Reading a Greasy Surface with a Charged Rim: A Binder for a SOUL Heme-Binding Protein

The surface we are looking at is rich in aromatic rings. Part of it is helix, part is strand, and loops close off one side. Phenylalanines dominate the middle, with a proline and a few smaller greasy side chains around them, while lysines and an arginine sit towards the edges. It belongs to a SOUL heme-binding protein from Bacillota, and the sequence shown may be only one domain of it. The binder is a small helical protein of 74 residues. Nothing here has been made or tested in a laboratory: the structures and the effects on binding alike are computed predictions.

The target reads: MGKYETPDYEVHLKEKDCEIRRYTDFYVVEYENLDDHDLRSGFGTLFKYISSDNQADQKIPMTVPVIKEETTGTQRMAFVVPKKFRGQIPEPNSPNLKIQKFDEGLFAAIRYTGRTSESKELKMKRRLARWLQVKGYEQQSDFMQAFFSGPFTPPMLKHNEIWVRVSKS

The starting binder reads: MSELMKEVIKRIKEDPEDGIDFLVDKFLDNNYSRERVIDFIIELRNEIGDDDMILLPYVILERYFEKLDERKKQ

Structure prediction before any mutation:
Amino acid sequence: MGKYETPDYEVHLKEKDCEIRRYTDFYVVEYENLDDHDLRSGFGTLFKYISSDNQADQKIPMTVPVIKEETTGTQRMAFVVPKKFRGQIPEPNSPNLKIQKFDEGLFAAIRYTGRTSESKELKMKRRLARWLQVKGYEQQSDFMQAFFSGPFTPPMLKHNEIWVRVSKS
Amino acid sequence: MSELMKEVIKRIKEDPEDGIDFLVDKFLDNNYSRERVIDFIIELRNEIGDDDMILLPYVILERYFEKLDERKKQ
């Protein structure tokens, strides 16, 4: 998907819809609010940040993917920060946003199309987990959802992924 | 929910390109402030609530600035 910037990676292994990738490090702006379990304010807070609601009063170009992660009762949402802001990432005004470094490392990803849903995401997570087991990789993080496609992409062509950090067994 | 929001949602579900252009034209024709534009887009995202449309706000804002620039050049 060539319209929006996305993090760089090398493919280490690919079989059908599943890949092992090594990402170089990149930064995100991450929303977390323990009182906002459903991420109701998450997108809006992040959207305001990239639209100039930051200490530098600066617009930040859109990137892909939008990343969602659920851990022990808390959901997180993150936008990838473009590489050109490296060393100059504007500080957020909202206390619910943090600049976070996604350390370089191995990720497993499964790509899927069609409308997303909770049941579809669970199915994809299970397929990815089974594939990792067969290939001798161990899961090192919670699963993440990664959304790459805009509103003009037909459902059959949507680009969605499930990600998880891994290490070789 | 406002009548504008209802119309925008209806149009976006039928044809996203048409719905986006309709909304952006409303912002420009009524001289919405930047803050009001952003707030409306966020409200729209929350009303739709569908992760299949998670990038919709970006596309709306991009189209808004694109059309704003075009009008200023004329």

In the starting model, the binder's third helix lays Ile38, Ile41 and Ile42 against the target's Phe47. The fourth helix adds Leu55, Pro57, Tyr58 and Leu61, among others. The second helix sets Pro16 and Ile20 against the target's Phe152. Between helices three and four, a loop carries Asp50, Asp51 and Asp52 towards the target's Lys68 and Arg115. Each trial changes the working design, and a change is kept only if the result is predicted to be better.

Trial 1 makes the swap L55F on helix four. It is predicted to bind more weakly, so the working design stays as it is. Leu55 sits against the target's Phe148, Ser149 and Gly150. Phe55 keeps those neighbours and adds Met62, Val64, Val66 and Phe147, while the binder's Glu62 loses its hydrogen bond to the target's Tyr4. More contact does not bring a better prediction here; perhaps the larger ring fits less comfortably, though the contacts alone don't settle it.

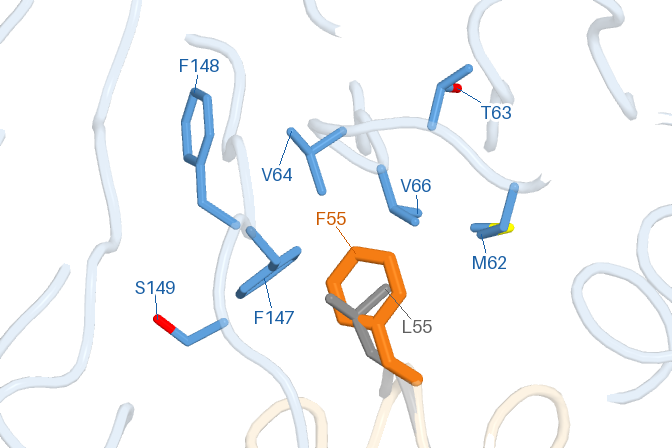
L55F, with the old side chain in gray, the new one in orange and target residues including Phe147, Phe148 and Ser149 in blue. Only one of the repeated predictions is pictured each time, with dashes for its possible hydrogen bonds; the discussion ignores those that don't recur across predictions.

Trial 2 makes the swap I42H on helix three. The modelled interface deteriorates badly, and the working design is unchanged. Ile42 lies against the target's Gly44, Phe47 and Lys48, a largely greasy place beside a lysine. For His42 the model cannot settle on a trustworthy position, so there are no new contacts to read. A likely reason is that a polar ring is a poor replacement for a compact, greasy side chain here.

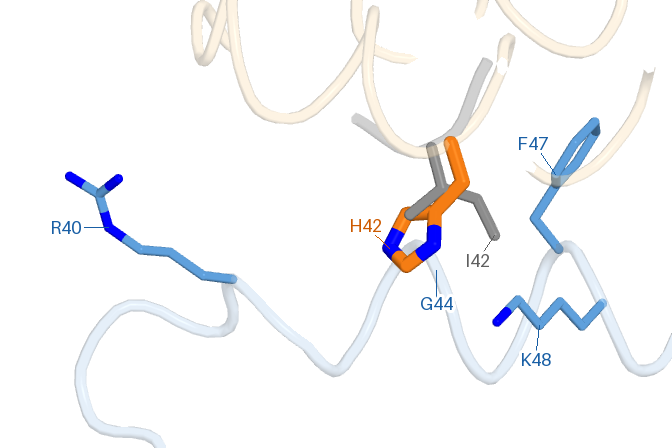
I42H beside the target's Arg40, Gly44, Phe47 and Lys48.

Trial 3 joins two swaps, D39K/D50G, one on helix three and one in the loop. Together they are expected to reduce affinity, and neither is carried forward. Asp39 forms a salt bridge with the target's Lys48, and Asp50 forms one with the target's Arg115. Lys39 and Gly50 hold no lasting contact with the target. Losing two opposite-charge pairs probably hurts, but the trial cannot say how much each swap contributes.

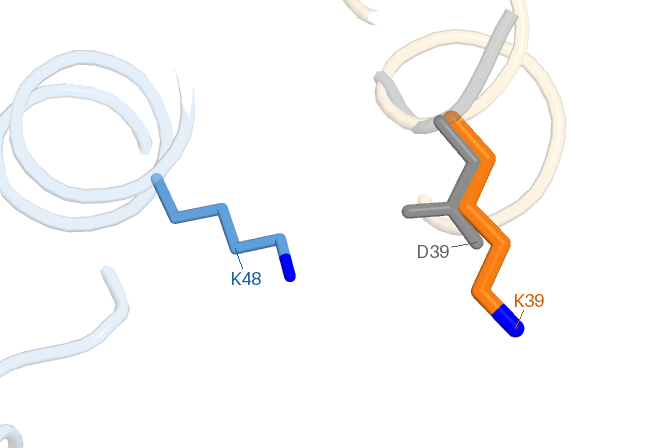
D39K beside the target's Lys48.

Trial 4 also joins two swaps, I12V/D52N, one on helix one and one in the loop. The pair is predicted to stabilize the complex, and both swaps enter the working design. Residue 12 touches nothing on the target, before or after. Asp52 has a salt bridge with the target's Arg115, and Asn52 gives that up. It still rests against Arg115, its side chain still hydrogen-bonds to the backbone of Thr116, and its own backbone still hydrogen-bonds to Lys158. The contacts show a loss rather than a gain, so they don't explain the improvement, and the credit stays with the pair.

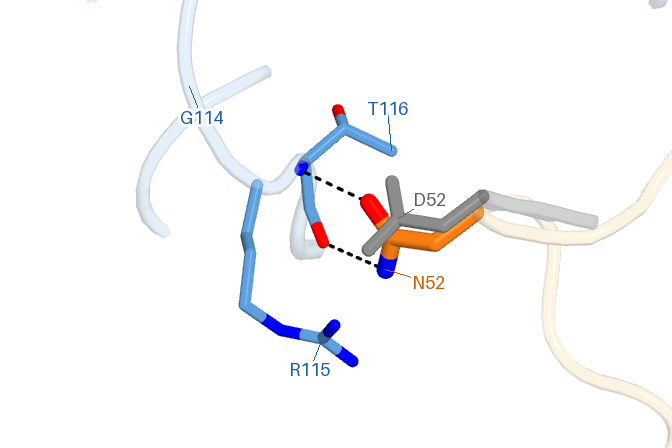
D52N beside the target's Gly114, Arg115 and Thr116.

Trial 5 makes the swap E62H on helix four. By the model this version is less likely to bind, and the working design stands. Glu62 pairs its negative charge with the target's Lys3 and hydrogen-bonds to Tyr4. His62 finds no steady partner on the target. The lost charge pairing may be part of the cost, since histidine cannot supply a negative charge.

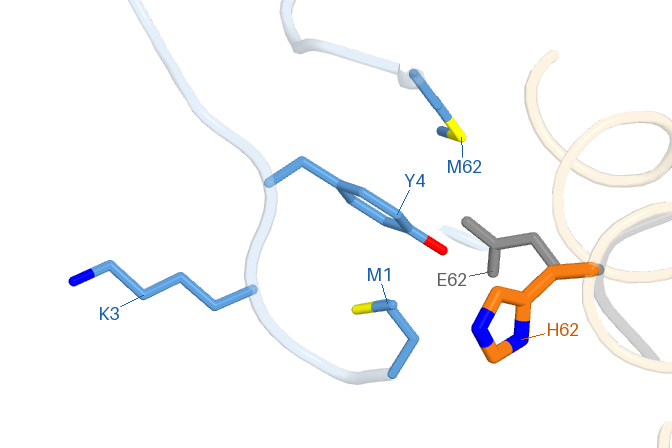
E62H beside the target's Met1, Lys3, Tyr4 and Met62.

Trial 6 joins N52Y/P57Y, in the loop and on helix four. The complex is predicted to be strongly destabilized, and both swaps are dropped. Asn52 has the contacts we have just met, with Arg115, Thr116 and Lys158 of the target. Pro57 fits against the target's Phe43 and Phe47. With two tyrosines in place, the model gives neither one a dependable position. Two bulky rings may be too much to accommodate, but the damage cannot be assigned to one or the other.

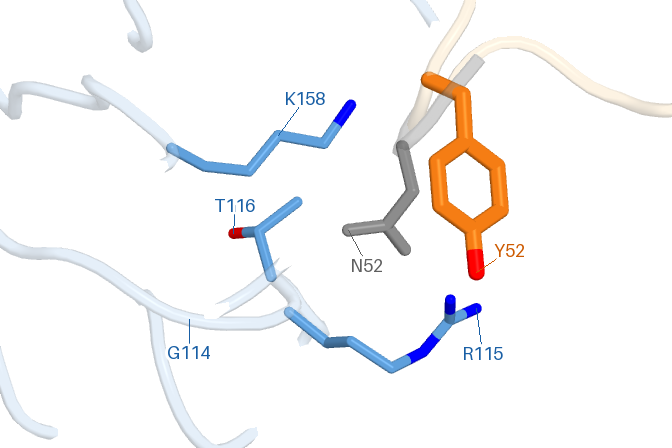
N52Y laid onto the earlier design's pose, beside the target's Gly114, Arg115, Thr116 and Lys158.

Trial 7 makes the swap R34E on helix three. It is predicted to bind more tightly, and Glu34 joins the working design. Arg34 lies close to the target's Lys59, positive charge facing positive charge. Glu34 forms a salt bridge with that same lysine. The simplest inference is that a repulsion has been exchanged for an attraction.

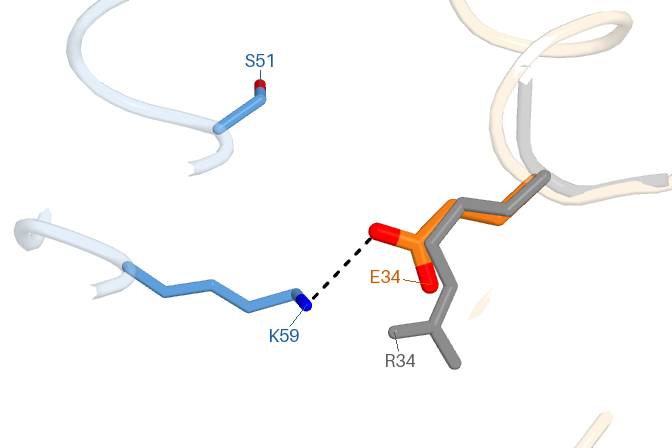
R34E beside the target's Ser51 and Lys59.

Trial 8 makes the swap E62A, returning to helix four. The modelled interface deteriorates, and Glu62 is kept. In the working design it has its salt bridge with the target's Lys3, a hydrogen bond to Tyr4, and contact with Tyr4 and Met62. Ala62 has no lasting contact. Nearby, the binder's Tyr58 leaves the target's Tyr4 and gains Ile50. As with histidine, the negative charge is gone, and that may contribute to the weaker prediction.

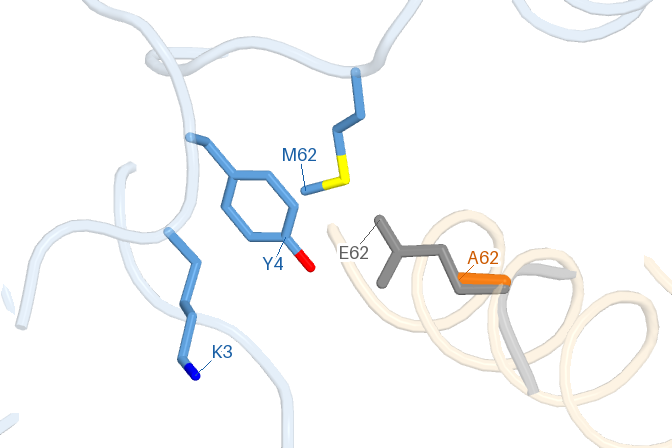
E62A beside the target's Lys3, Tyr4 and Met62.

Trial 9 makes the swap F65D, further along helix four. The prediction hardly moves, and the working design keeps Phe65. Phe65 rests against the target's Lys59, and Asp65 makes no steady contact. An acid near a lysine might sound attractive, but no salt bridge appears in the model. Phe65 seems to contribute little, as its contact can go at almost no predicted cost.

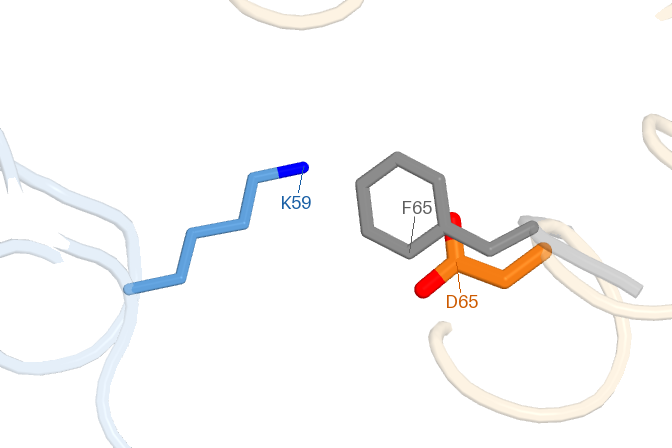
F65D beside the target's Lys59.

Trial 10 makes the swap R45H, near the end of helix three. It is expected to enhance affinity, and His45 becomes part of the working design. Arg45 lies against the target's Phe43, and His45 does the same. The list of contacts therefore doesn't account for the gain. An aromatic ring may simply be a better companion for a phenylalanine than a long charged chain, but that is a tentative reading.

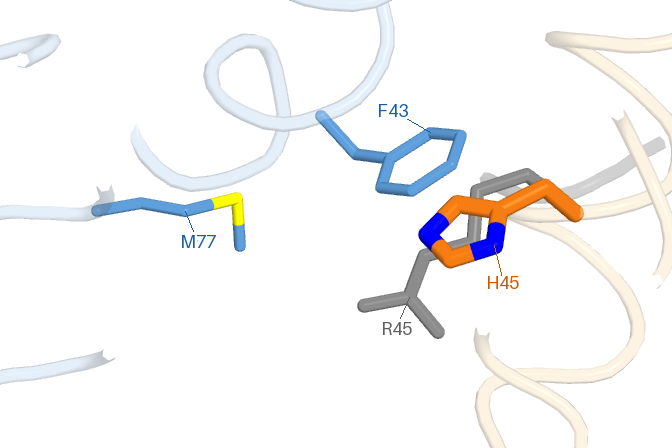
R45H beside the target's Phe43 and Met77.

Trial 11 makes the swap I38W, in the middle of helix three. This version is much less likely to bind, by the model, and Ile38 remains. Ile38 sits against the target's Phe47. Trp38 loses that contact and meets Ser51 instead. The probable problem is size: the large side chain gives up a greasy partner for a small polar one.

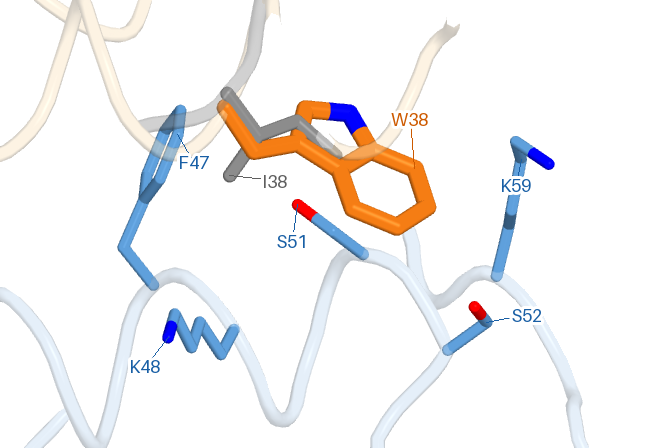
I38W beside the target's Phe47, Lys48, Ser51, Ser52 and Lys59.

Trial 12 makes the swap E62S, a third look at this position. The predicted binding stays about level, and the working design keeps glutamate. Glu62 has its salt bridge with the target's Lys3, while Ser62 only grazes Met62. Elsewhere, the binder's Ile38 gains Ser51 and its Tyr58 loses Phe47. Serine lacks the negative charge just as alanine and histidine do, yet it costs almost nothing. The missing salt bridge therefore cannot be the whole story at position 62, and the contacts don't reveal the rest.

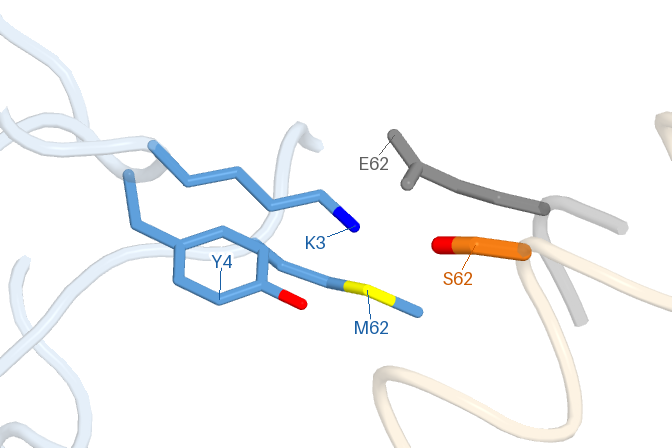
E62S beside the target's Lys3, Tyr4 and Met62.

Trial 13 makes the swap I42F, back on helix three. It is predicted to bind far more weakly, and Ile42 stays. Phe42 keeps the target's Gly44 but loses Phe47 and Lys48, although the binder's Ile38 picks up Lys48. This residue is greasy, unlike the histidine of trial 2, so polarity alone cannot explain both results. The shared suspicion is that a ring does not fit where the branched isoleucine does.

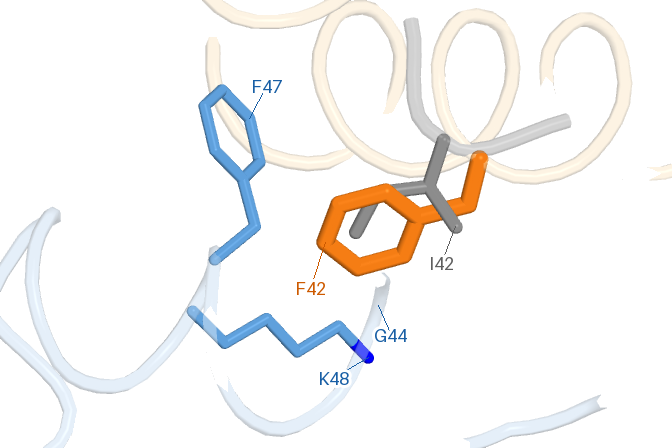
I42F beside the target's Gly44, Phe47 and Lys48.

Trial 14 joins P16R/L55A, on helices two and four. The pair is expected to reduce affinity severely, and neither swap is kept. Pro16 lies against the target's Pro151 and Phe152; Arg16 hydrogen-bonds to the backbone of Pro151 but comes close to the like charge of Lys158. Leu55 touches Phe148, Ser149 and Gly150, and Ala55 keeps only Gly150. The binder's Ile20, Met53 and Ile54 also lose contacts, with Phe152, Pro151 and Phe147 in turn. Lost greasy contact is a plausible cause, but the two swaps cannot be separated.

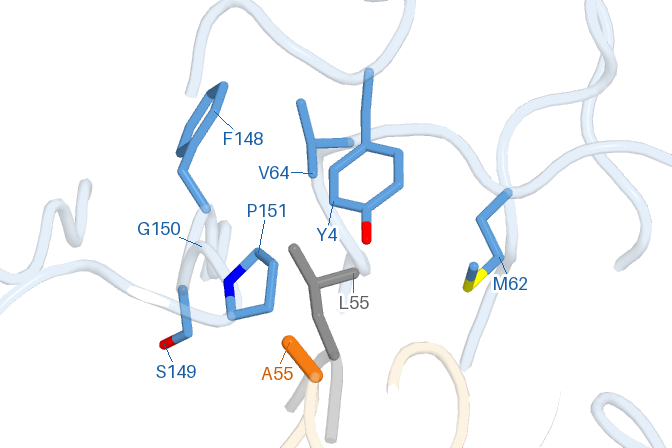
L55A beside target residues including Phe148, Ser149, Gly150 and Pro151.

Trial 15 makes the swap I54M on helix four. The model sees no real change, and the working design keeps isoleucine. Ile54 rests against the target's Phe43, Val66 and Phe147. Met54 keeps all three and adds Lys68 and Met77, while the binder's Met53 loses Pro151 and its Tyr58 loses Phe47. Both side chains are greasy, which may be why one serves about as well as the other.

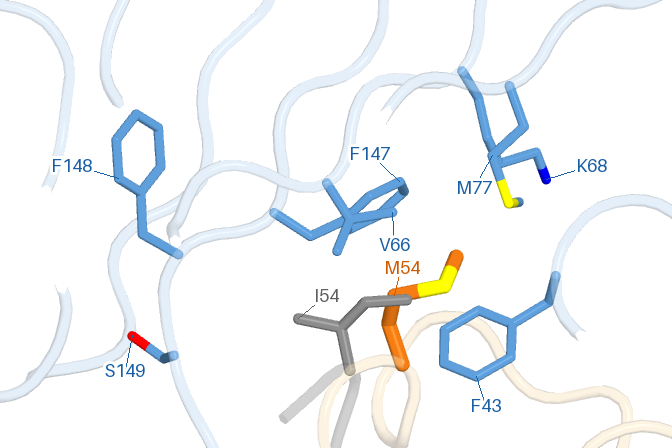
I54M beside target residues including Phe43, Val66, Lys68, Met77 and Phe147.

Trial 16 makes the swap D39L on helix three. Predicted affinity is essentially unchanged, and Asp39 stays in the working design. Asp39 has its salt bridge with the target's Lys48; Leu39 only brushes that lysine, while the binder's Ile38 gains Ser51. That salt bridge seems to be worth little by itself. In trial 3, then, the harm may come from the added positive charge, from D50G, or from both.

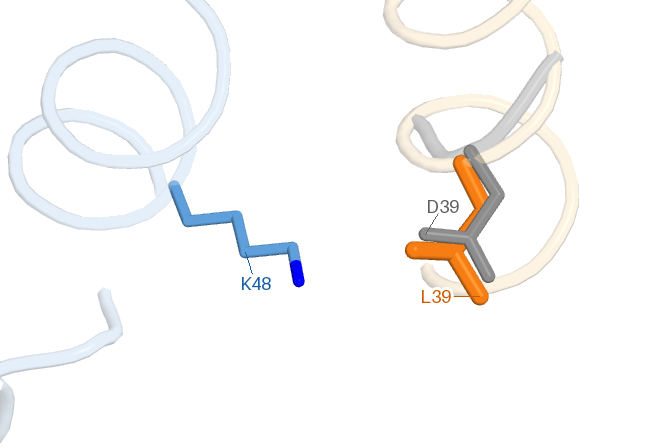
D39L beside the target's Lys48.

The working design at this point is the best overall. It carries I12V, D52N, R34E and R45H, and it is predicted to bind far more tightly than the starting binder.

The final binder reads: MSELMKEVIKRVKEDPEDGIDFLVDKFLDNNYSEERVIDFIIELHNEIGDDNMILLPYVILERYFEKLDERKKQ

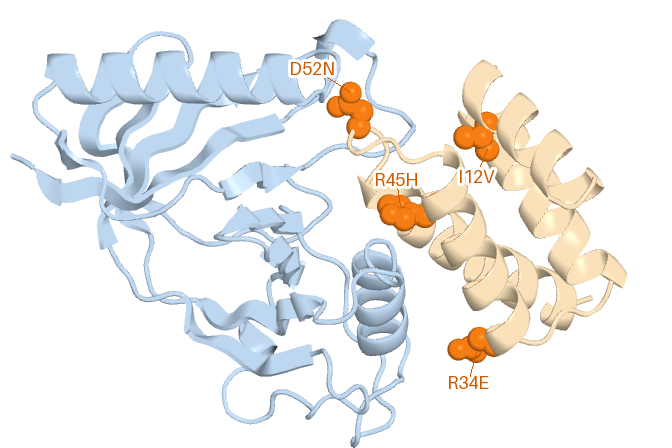
The whole final complex, with the target in pale blue, the binder in pale orange and the side chains that differ from the start as orange spheres.

So what does this target want from a binder? The predictions favor a greasy core built around the target's Phe43 and Phe47. Ile38 and Ile42 are the most sensitive positions tested singly: tryptophan at 38, and histidine or phenylalanine at 42, all cost a great deal. Compact, branched, greasy side chains look best there. Position 54 also sits in greasy surroundings but accepts either isoleucine or methionine. At 55, leucine is favored over the larger phenylalanine; alanine was seen only alongside P16R, so its own cost is unknown. Pro16 and Pro57 make sensible greasy contacts, but they too were changed only in pairs.

Around the rim, charge needs to be judged place by place. A negative side chain at 34 suits the target's Lys59, and histidine at 45 suits the neighbourhood of Phe43. Glutamate at 62 is a sound choice facing Lys3, with serine about equal and alanine or histidine worse. At 39, aspartate and leucine come out level. Asparagine at 52 arrived with I12V, so its share of that gain stays open. What the predictions advise against is bulky rings in the tight greasy places and positive charge set against the target's lysines.